The surface this antibody Fv covers is a patch of strands and loops, with a short piece of helix, on a CENP-V/GFA domain-containing protein from Pseudomonadota. All structures and binding effects here are model predictions, so experiments could show something different.

Target sequence: MEARCQCGQLSARLPGPSAVVIACHCSDCQRRSGAPFGVLAYYPEDRVGITGEATRYVRPTATGGTFETFFCPRCGSTVYARAGKHPTSIGIAVGAICDPTYPAPVRSVWEQSRHDWVVIPEPAQHFPQGRS

Starting VH and VL sequences: VH: EVKLVESGGGLVKLGGSLKLSCAASGFKFIHYFMSWVRQTPEKRLELVAAIYPGGNYAYYPDTVKGLFTISRDNAKNTLYLQMSRLKSEDTALYYCTRHDPDIIYGIYIDYWGQGTSVTVSS VL: DIVLTQSTSSLSASLGDRVTITCRASQDIFKYLSWYQQRPDGTVKLLIYYASNLHSGVPSRFSGSGSGTDYSLTITNLEQEDIATYFCQQNFDQLPFTFGGGTKLEIK

Predicted complex (target, then binder):
């Protein structure tokens, strides 16, 4: 299983579908994805093989720590992300997997920023903010 | 309170079939990743099958792939395991398990059922 | 698959004792390790997740530790209800997850 940028030079080899697929409607995830919400699939970092060149963007989080986004410098596609508070976990952009059979989100978070016309289907648990 | 109650175990002949059920209550079943874990007579625990919350995706280890089918009925809050062409090595206590996958903590089992016994005899 | 080894299959101790049960992984599992208690009647409960986090409702006399390939479960102030078999489980791979062979604890 592979996630890749549009041009293919930045890619991630994956062991299979993740059990932890999160839809996030926060403003940062909307701006990062360029869509009304972002979807990341989380893996143990050591199980993911990254190849190609990525540009790293780092932002602080409200809870103290960092969130890192990695995108292709050639075509701009975001392929993966890392949270500094979770150093053993890597988030893969589900759009970069580009597989319509990929498992649906198990959680939909920060729904207080969700666009009215966006619906995340029932199997996902829904939260106004983070999981709490 | 979270409850998982397995049923449908029993004595079955070699080559036979059996369908196990797990009735779930005390939580919103549709939101949870579910699996079947069995304990062999040698007391080893092993994953048998796992199913995603929507029921559209399932995992099977190679030992049971093509022989067992996990399914769920989210309207009835029930998990199933259809077993076919049973062998003596399928003799075990079968547990229904619930998982709440987490970015940090992974996919660990947070609740177990009481188990249902399957004995495969000649 | 990741193999978990619980080198001690059976352990005897007295009430009030402190006992430690070990689990070794065939590779680094980055604290993706859980501990379960199986009572003699077959009921199974989660004790510890992510190597050291105590599950809700579990007595504080239970604790977990470890990193890399080496993990342990410690029980202090051993009580009669602690008669059980203890299993470790890794979920580093997510699927498949695998279990150790178990350690049976008896009160002498």
């Amino acid at each position: 299983m592979e996630a890749r940028c549009q041009c293919g030079q930045l890619s991630a080899r994956l062991p299979g579908p993740s059990a932890v697929v999160i839809a996030c409607h926060c403003s940062d995830c909307q701006r990062r994805s360029g869509a009304p919400f972002g979807v990341l699939a989380y893996y143990p970092e050591d199980r993911v093989g990254i190849t190609g060149e990525a540009t790293r963007y780092v932002r602080p989080t409200a809870t103290g720590g960092t969130f890192e986004t990695f995108f292709c410098p050639r075509c701009g596609s975001t392929v993966y992300a890392r949270a500094g508070k979770h150093p053993t976990s890597i988030g893969i952009a589900v759009g970069a997997i580009c597989d319509p059979t990929y498992p649906a989100p198990v959680r939909s978070v920060w729904e207080q920023s969700r666009h009215d016309w966006v619906v995340i289907p029932e199997p996902a648990q829904h939260f106004p903010q983070g999981r709490s | 309170e979270v409850k998982l109650v397995e049923s449908g175990g029993g004595l079955v002949k070699l080559g036979g079939s059996l369908k196990l059920s797990c009735a779930a209550s005390g939580f919103k079943f549709i939101h949870y990743f579910m699996s079947w874990v069995r304990q062999t007579p040698e007391k080893r625990l092993e994953l048998v099958a796992a199913i995603y919350p929507g029921g559209n995706y399932a995992y099977y280890p190679d030992t049971v792939k093509g022989l067992f089918t996990i399914s769920r009925d989210n309207a009835k809050n029930t998990l199933y395991l259809q077993m076919s062409r049973l062998k003596s090595e399928d003799t075990a206590l079968y547990y229904c398990t619930r998982h709440d996958p987490d970015i940090i903590y992974g996919i660990y089992i947070d609740y177990w059922g009481q188990g249902t016994s399957v004995t495969v005899s000649s | 698959d990741i193999v978990l080894t619980q080198s001690t299959s059976s352990l005897s101790a007295s009430l009030g004792d402190r006992v430690t049960i070990t689990c070794r992984a065939s590779q680094d599992i980055f604290k993706y390790l859980s501990w379960y208690q199986q009572r003699p009647d077959g009921t199974v409960k989660l004790l510890i997740y992510y190597a050291s986090n105590l599950h809700s409702g579990v007595p504080s006399r239970f604790s977990g530790s470890g990193s890399g390939t080496d993990y342990s479960l410690t029980i202090t102030n051993l009580e009669q209800e602690d008669i059980a078999t203890y299993f470790c489980q890794q979920n580093f791979d997510q699927l498949p997850f695998t279990f150790g062979g178990g350690t049976k604890l008896e009160i002498k």

Numbering runs sequentially along each chain, not by an antibody scheme. Binder residues carry the label VH or VL, and all others belong to the target.

Is mutating VL phenylalanine 92 to tyrosine a predicted gain, a loss or neutral for binding? A gain, so this candidate replaces the starting design as the current lead. The phenylalanine rests against Pro44 and Arg47. Tyrosine stays on Pro44, trades Arg47 for Asp46 and hydrogen-bonds to that aspartate, while VL Tyr32 loses its bond to Thr88. A ring with a hydroxyl plausibly suits a spot where a proline lies beside charged residues.

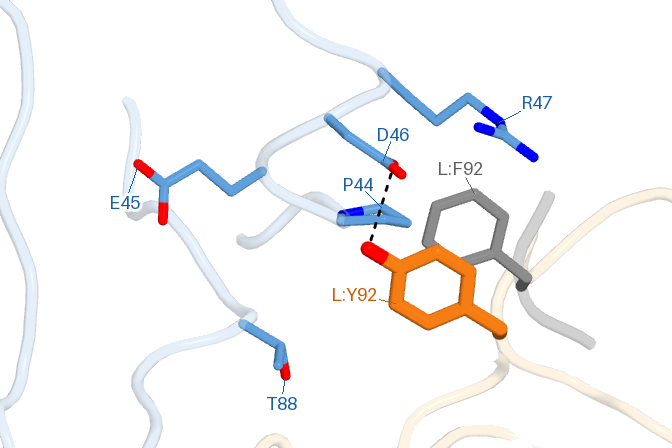
VL phenylalanine 92 to tyrosine, with the old side chain gray, the new one orange and target residues including Pro44, Asp46 and Arg47 blue. The close-ups each come from a single predicted structure, whose polar contacts are dashed; the description keeps to bonds found in a majority of the models.

Can a candidate combining VH proline 101 to isoleucine, VL phenylalanine 30 to serine and VL proline 96 to alanine out-bind the current lead? Yes, it is predicted to, and all three mutations carry forward. VH Pro101 offers only a backbone hydrogen bond to Arg107. Isoleucine keeps it, adds one to Arg131 and fits against Val20, Val106 and Arg107, although VH Asp102 loses its salt bridge to Arg131. VL Ser30 remains against Thr88 and gains a hydrogen bond to Asp46, while VL position 96 has no lasting contact either way. The added nonpolar packing may help, but this candidate cannot apportion the credit.

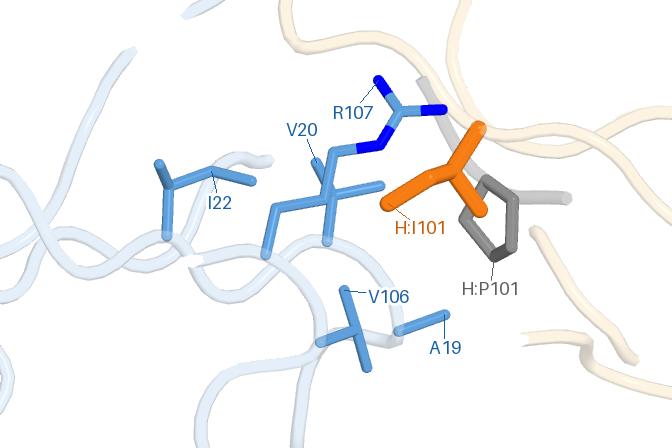
VH proline 101 to isoleucine, near target Val20, Val106 and Arg107.

Does mutating VH tyrosine 52 to leucine give tighter binding than the current lead? No, predicted binding is far weaker, and tyrosine stays. Leucine still touches Ala19 and Pro103 but cannot make the hydrogen bond to the Ser18 backbone. Nearby, VH Tyr57 loses its bond to the Thr101 backbone and VH Phe33 leaves Val106. Nonpolar contact alone seems insufficient here.

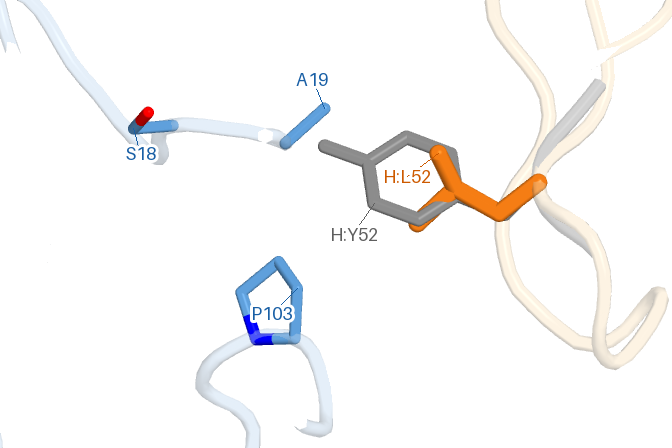
VH tyrosine 52 to leucine, beside target Ser18, Ala19 and Pro103.

After mutating VH isoleucine 30 to leucine, VH tyrosine 52 to phenylalanine and VH isoleucine 101 to leucine, how well is the antibody expected to bind? Probably less well than the current lead, so none is kept. VH Leu30 preserves the contacts with Glu122 and Pro123. VH Phe52 retains its packing but has no hydroxyl for Ser18, and VH Leu101 loses Val20 and the backbone bond to Arg131. Either of those two positions could account for the decline.

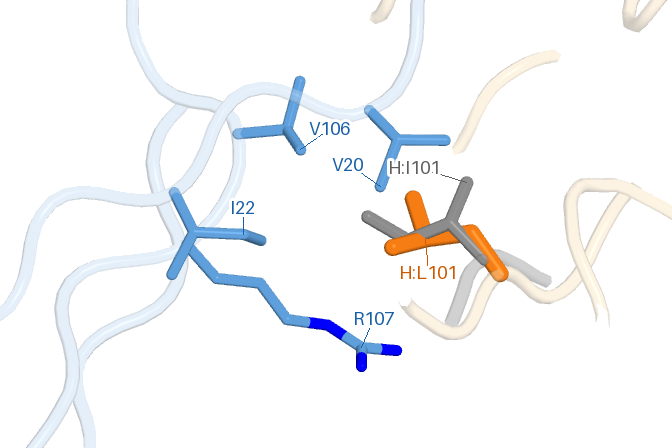
VH isoleucine 101 to leucine, with target Val20, Ile22, Val106 and Arg107.

If your budget covers only mutations that improve binding, does VH aspartate 100 to glutamate qualify? It doesn't; predicted binding is flat, and aspartate stays. Aspartate forms salt bridges with Arg107 and Arg131. The longer glutamate holds only Arg107, but VH Asp102 picks up Arg131, which may compensate.

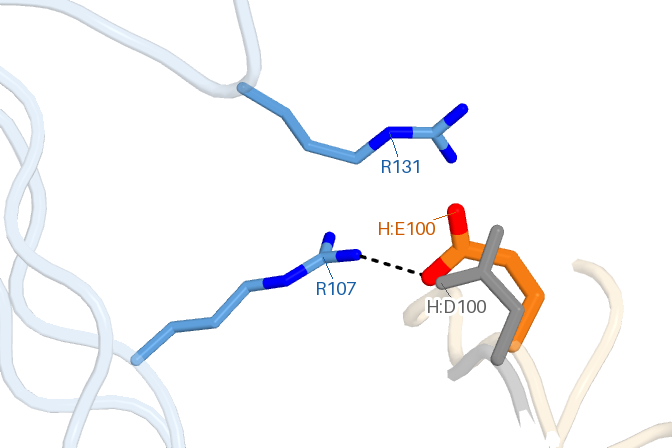
VH aspartate 100 to glutamate, with target Arg107 and Arg131.

Would you call VH tyrosine 108 to tryptophan a gain, a loss or neutral? The prediction is a gain, and this candidate becomes the current lead. Neither ring has a lasting contact with the target, so contacts do not explain the result. The larger ring might support the shape of its loop, CDR-H3, but that is conjecture.

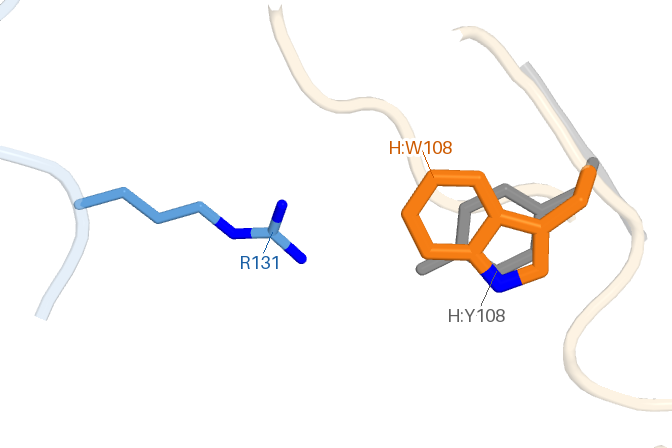
VH tyrosine 108 to tryptophan, with target Arg131.

Can a candidate with VL phenylalanine 97 to isoleucine out-bind the current lead? No, they are predicted to tie, and the mutation is dropped. Neither side chain engages the target. Elsewhere, new contacts with Ser18, Arg47 and Tyr102 may offset a reduced hold on Val106 and Arg107.

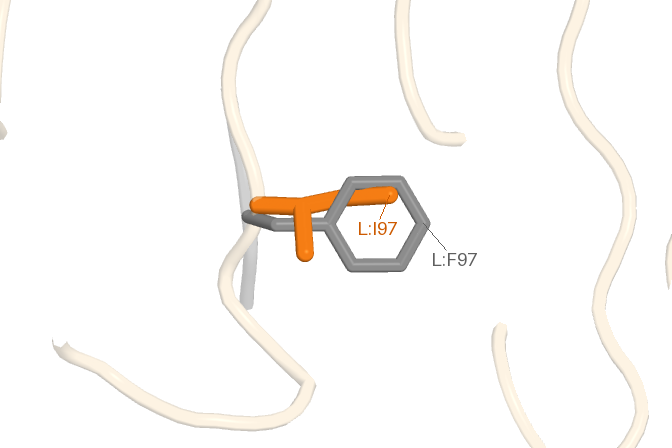
VL phenylalanine 97 to isoleucine, with no target residue close enough to draw.

Does mutating VL tyrosine 50 to valine make the antibody bind more tightly? No, about as tightly in the model, so the current lead stands. Valine gives up the tyrosine's hydrogen bond to Thr88 and makes no steady contact of its own. That bond appears dispensable, or is balanced by new ones such as VL Gln27 to Arg47.

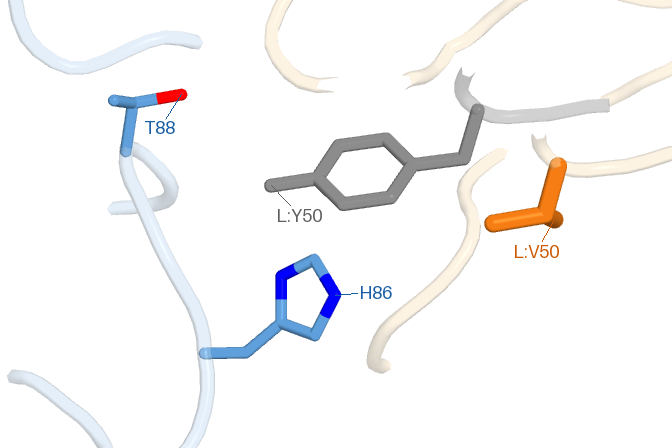
VL tyrosine 50 to valine, near target His86 and Thr88.

After mutating VH isoleucine 101 to serine, how well is the antibody expected to bind? Probably less well than before, so isoleucine remains. Serine keeps the backbone bonds to Arg107 and Arg131 and even adds a side-chain bond to Arg107, but the packing against Val20, Val106 and Arg107 disappears. This single mutation suggests that nonpolar bulk beside the valines is worth more than an extra polar bond.

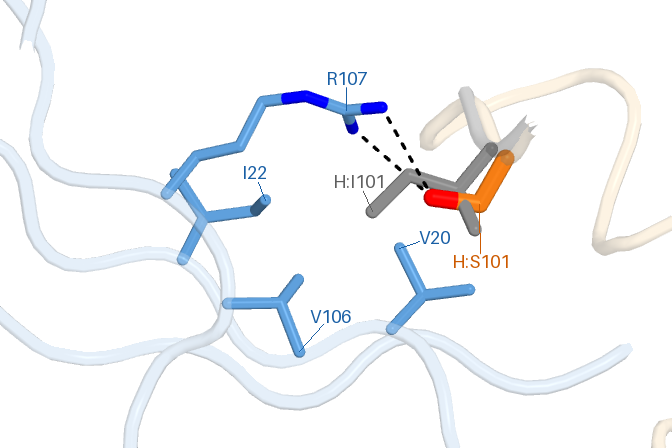
VH isoleucine 101 to serine, with target Val20, Ile22, Val106 and Arg107.

Does VH aspartate 102 to tryptophan earn a place in a budget reserved for better binders? It doesn't; computed binding is level with the current lead. Aspartate only grazes Val20, whereas tryptophan spreads across Arg107, Val109, Phe127, Gly130 and Arg131. Meanwhile, VH Ile103 loses its backbone bond to Ser89 and VL Tyr32 leaves Pro44. Covering more surface need not help, perhaps because other contacts give way.

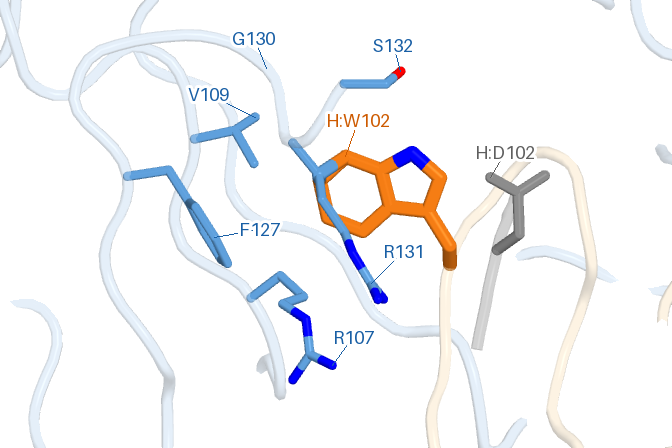
VH aspartate 102 to tryptophan, near target Arg107, Val109, Phe127 and Arg131.

Taken together, are VH isoleucine 30 to glutamine, VL tyrosine 32 to phenylalanine and VL tyrosine 92 to glycine a gain, a loss or neutral? A predicted loss, and all are discarded. VH Gln30 keeps Pro123 but loses Glu122. VL Phe32 still lies against Pro44 and Thr88, yet cannot hydrogen-bond to the threonine's side chain or backbone. VL Gly92, with no ring, scarcely reaches Pro44 and Arg47. Each mutation removes something, so none can take the blame alone.

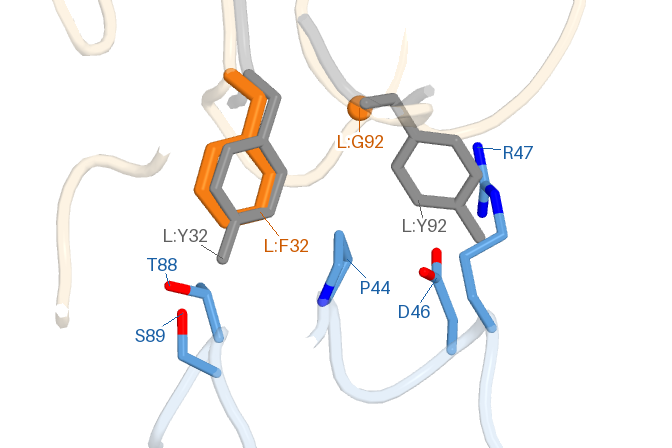
VL tyrosine 32 to phenylalanine and VL tyrosine 92 to glycine, near target Pro44, Arg47 and Thr88.

Can a candidate with VH tyrosine 52 to isoleucine out-bind the current lead? No, it is predicted to fall short, and tyrosine stays. Isoleucine loses both the bond to the Ser18 backbone and the packing with Ala19 and Pro103. Like leucine and phenylalanine, it lacks a hydroxyl, which points to that bond as important. The contacts do not explain why leucine, which keeps the packing, suffers the larger drop.

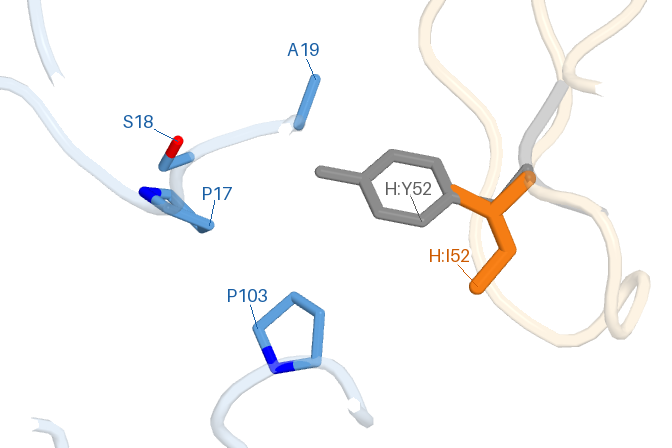
VH tyrosine 52 to isoleucine, beside target Pro17, Ser18, Ala19 and Pro103.

Does combining VH histidine 31 to asparagine, VH glycine 54 to alanine and VL tyrosine 50 to leucine tighten binding? No, modelled binding is about as tight as before, and the current lead stands. VH Asn31 keeps the contacts with Pro123 and Gln125 and adds a bond to the Glu122 backbone. VH Ala54 settles against Pro123, which glycine only brushes, while VL Leu50 gives up the bond to Thr88. These gains and losses may cancel, or each may matter little.

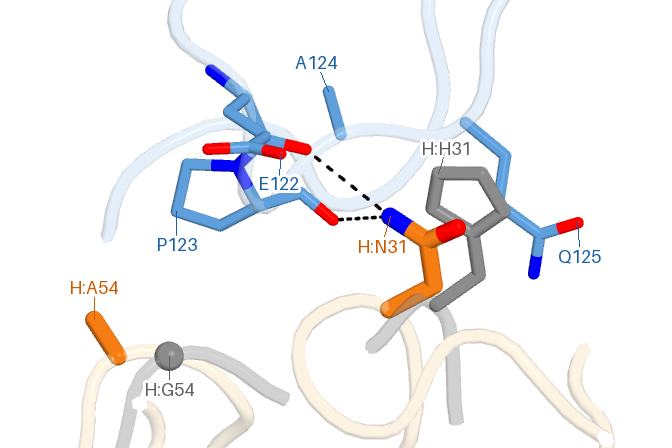
VH histidine 31 to asparagine and VH glycine 54 to alanine, with target Glu122, Pro123, Ala124 and Gln125.

After mutating VH tryptophan 108 to proline, how well is the antibody expected to bind? Probably less well, so tryptophan is retained. Neither residue holds the target directly, but VH Asp100 loses its salt bridges to Arg107 and Arg131, and VH Ile101 loses its backbone bond to Arg131. Proline removes the aromatic ring and restricts the backbone, so it may reshape the loop that presents these residues.

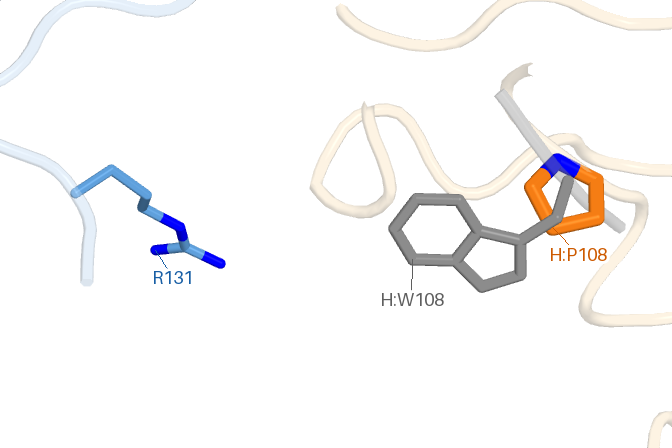
VH tryptophan 108 to proline, with target Arg131.

With funds only for improvements, does VH proline 53 to arginine qualify? It doesn't; predicted binding falls sharply, and proline stays. Proline sits against Val106 and Pro123. Arginine touches both and hydrogen-bonds to their backbones, but VH His31 loses its bond to Pro123, VH Tyr52 loses its bond to Ser18, and VH Ile30 leaves Glu122. A long, charged side chain probably unsettles its neighbours, and the new contacts they find do not appear to repay the cost.

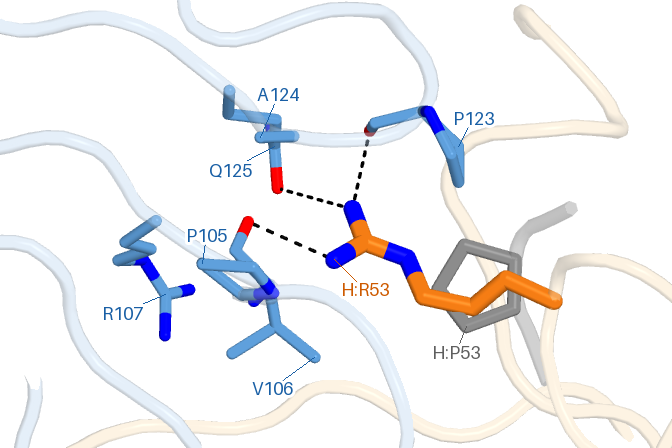
VH proline 53 to arginine, near target Val106, Arg107 and Pro123.

The best design overall carries VH proline 101 to isoleucine, VH tyrosine 108 to tryptophan, VL phenylalanine 30 to serine, VL phenylalanine 92 to tyrosine and VL proline 96 to alanine. It is predicted to bind far better than the starting design, and its interface is modelled with confidence.

Final VH and VL sequences: VH: EVKLVESGGGLVKLGGSLKLSCAASGFKFIHYFMSWVRQTPEKRLELVAAIYPGGNYAYYPDTVKGLFTISRDNAKNTLYLQMSRLKSEDTALYYCTRHDIDIIYGIWIDYWGQGTSVTVSS VL: DIVLTQSTSSLSASLGDRVTITCRASQDISKYLSWYQQRPDGTVKLLIYYASNLHSGVPSRFSGSGSGTDYSLTITNLEQEDIATYFCQQNYDQLAFTFGGGTKLEIK

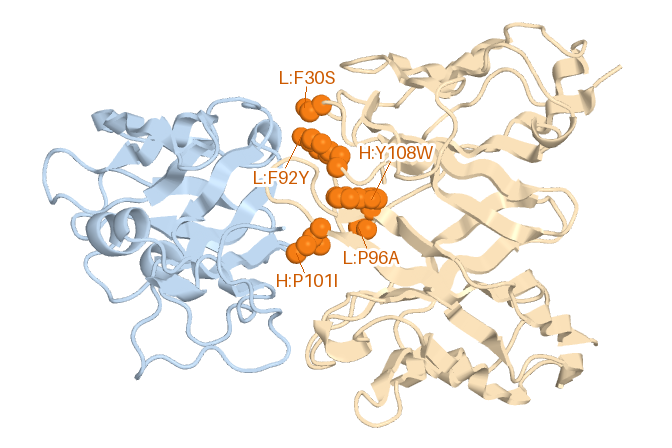
The whole final complex, with the target pale blue, the binder pale orange and side chains that differ from the start as orange spheres.

Against this target, the predictions favor a nonpolar side chain at VH 101, with isoleucine reaching both Val20 and Val106. Beside it, they accept either acid at VH 100, facing Arg107 and Arg131. They favor tyrosine at VH 52, to cover Ala19 and Pro103 while bonding to the Ser18 backbone, and a compact proline at VH 53. Tryptophan is preferred at VH 108, despite having no steady target contact.

On VL, the predictions favor tyrosine at 92, whose ring ends up against Pro44 and Arg47, although its early bond to Asp46 does not persist. VL Ser30 and VL Tyr32 supply hydroxyls for Asp46 and Thr88, but the evidence for them comes only from combined mutations. VL 50, VL 97 and VH 102 tolerate the replacements tried without predicted benefit. The changes to avoid are an aliphatic residue at VH 52, arginine at VH 53, a small polar residue at VH 101 and proline at VH 108.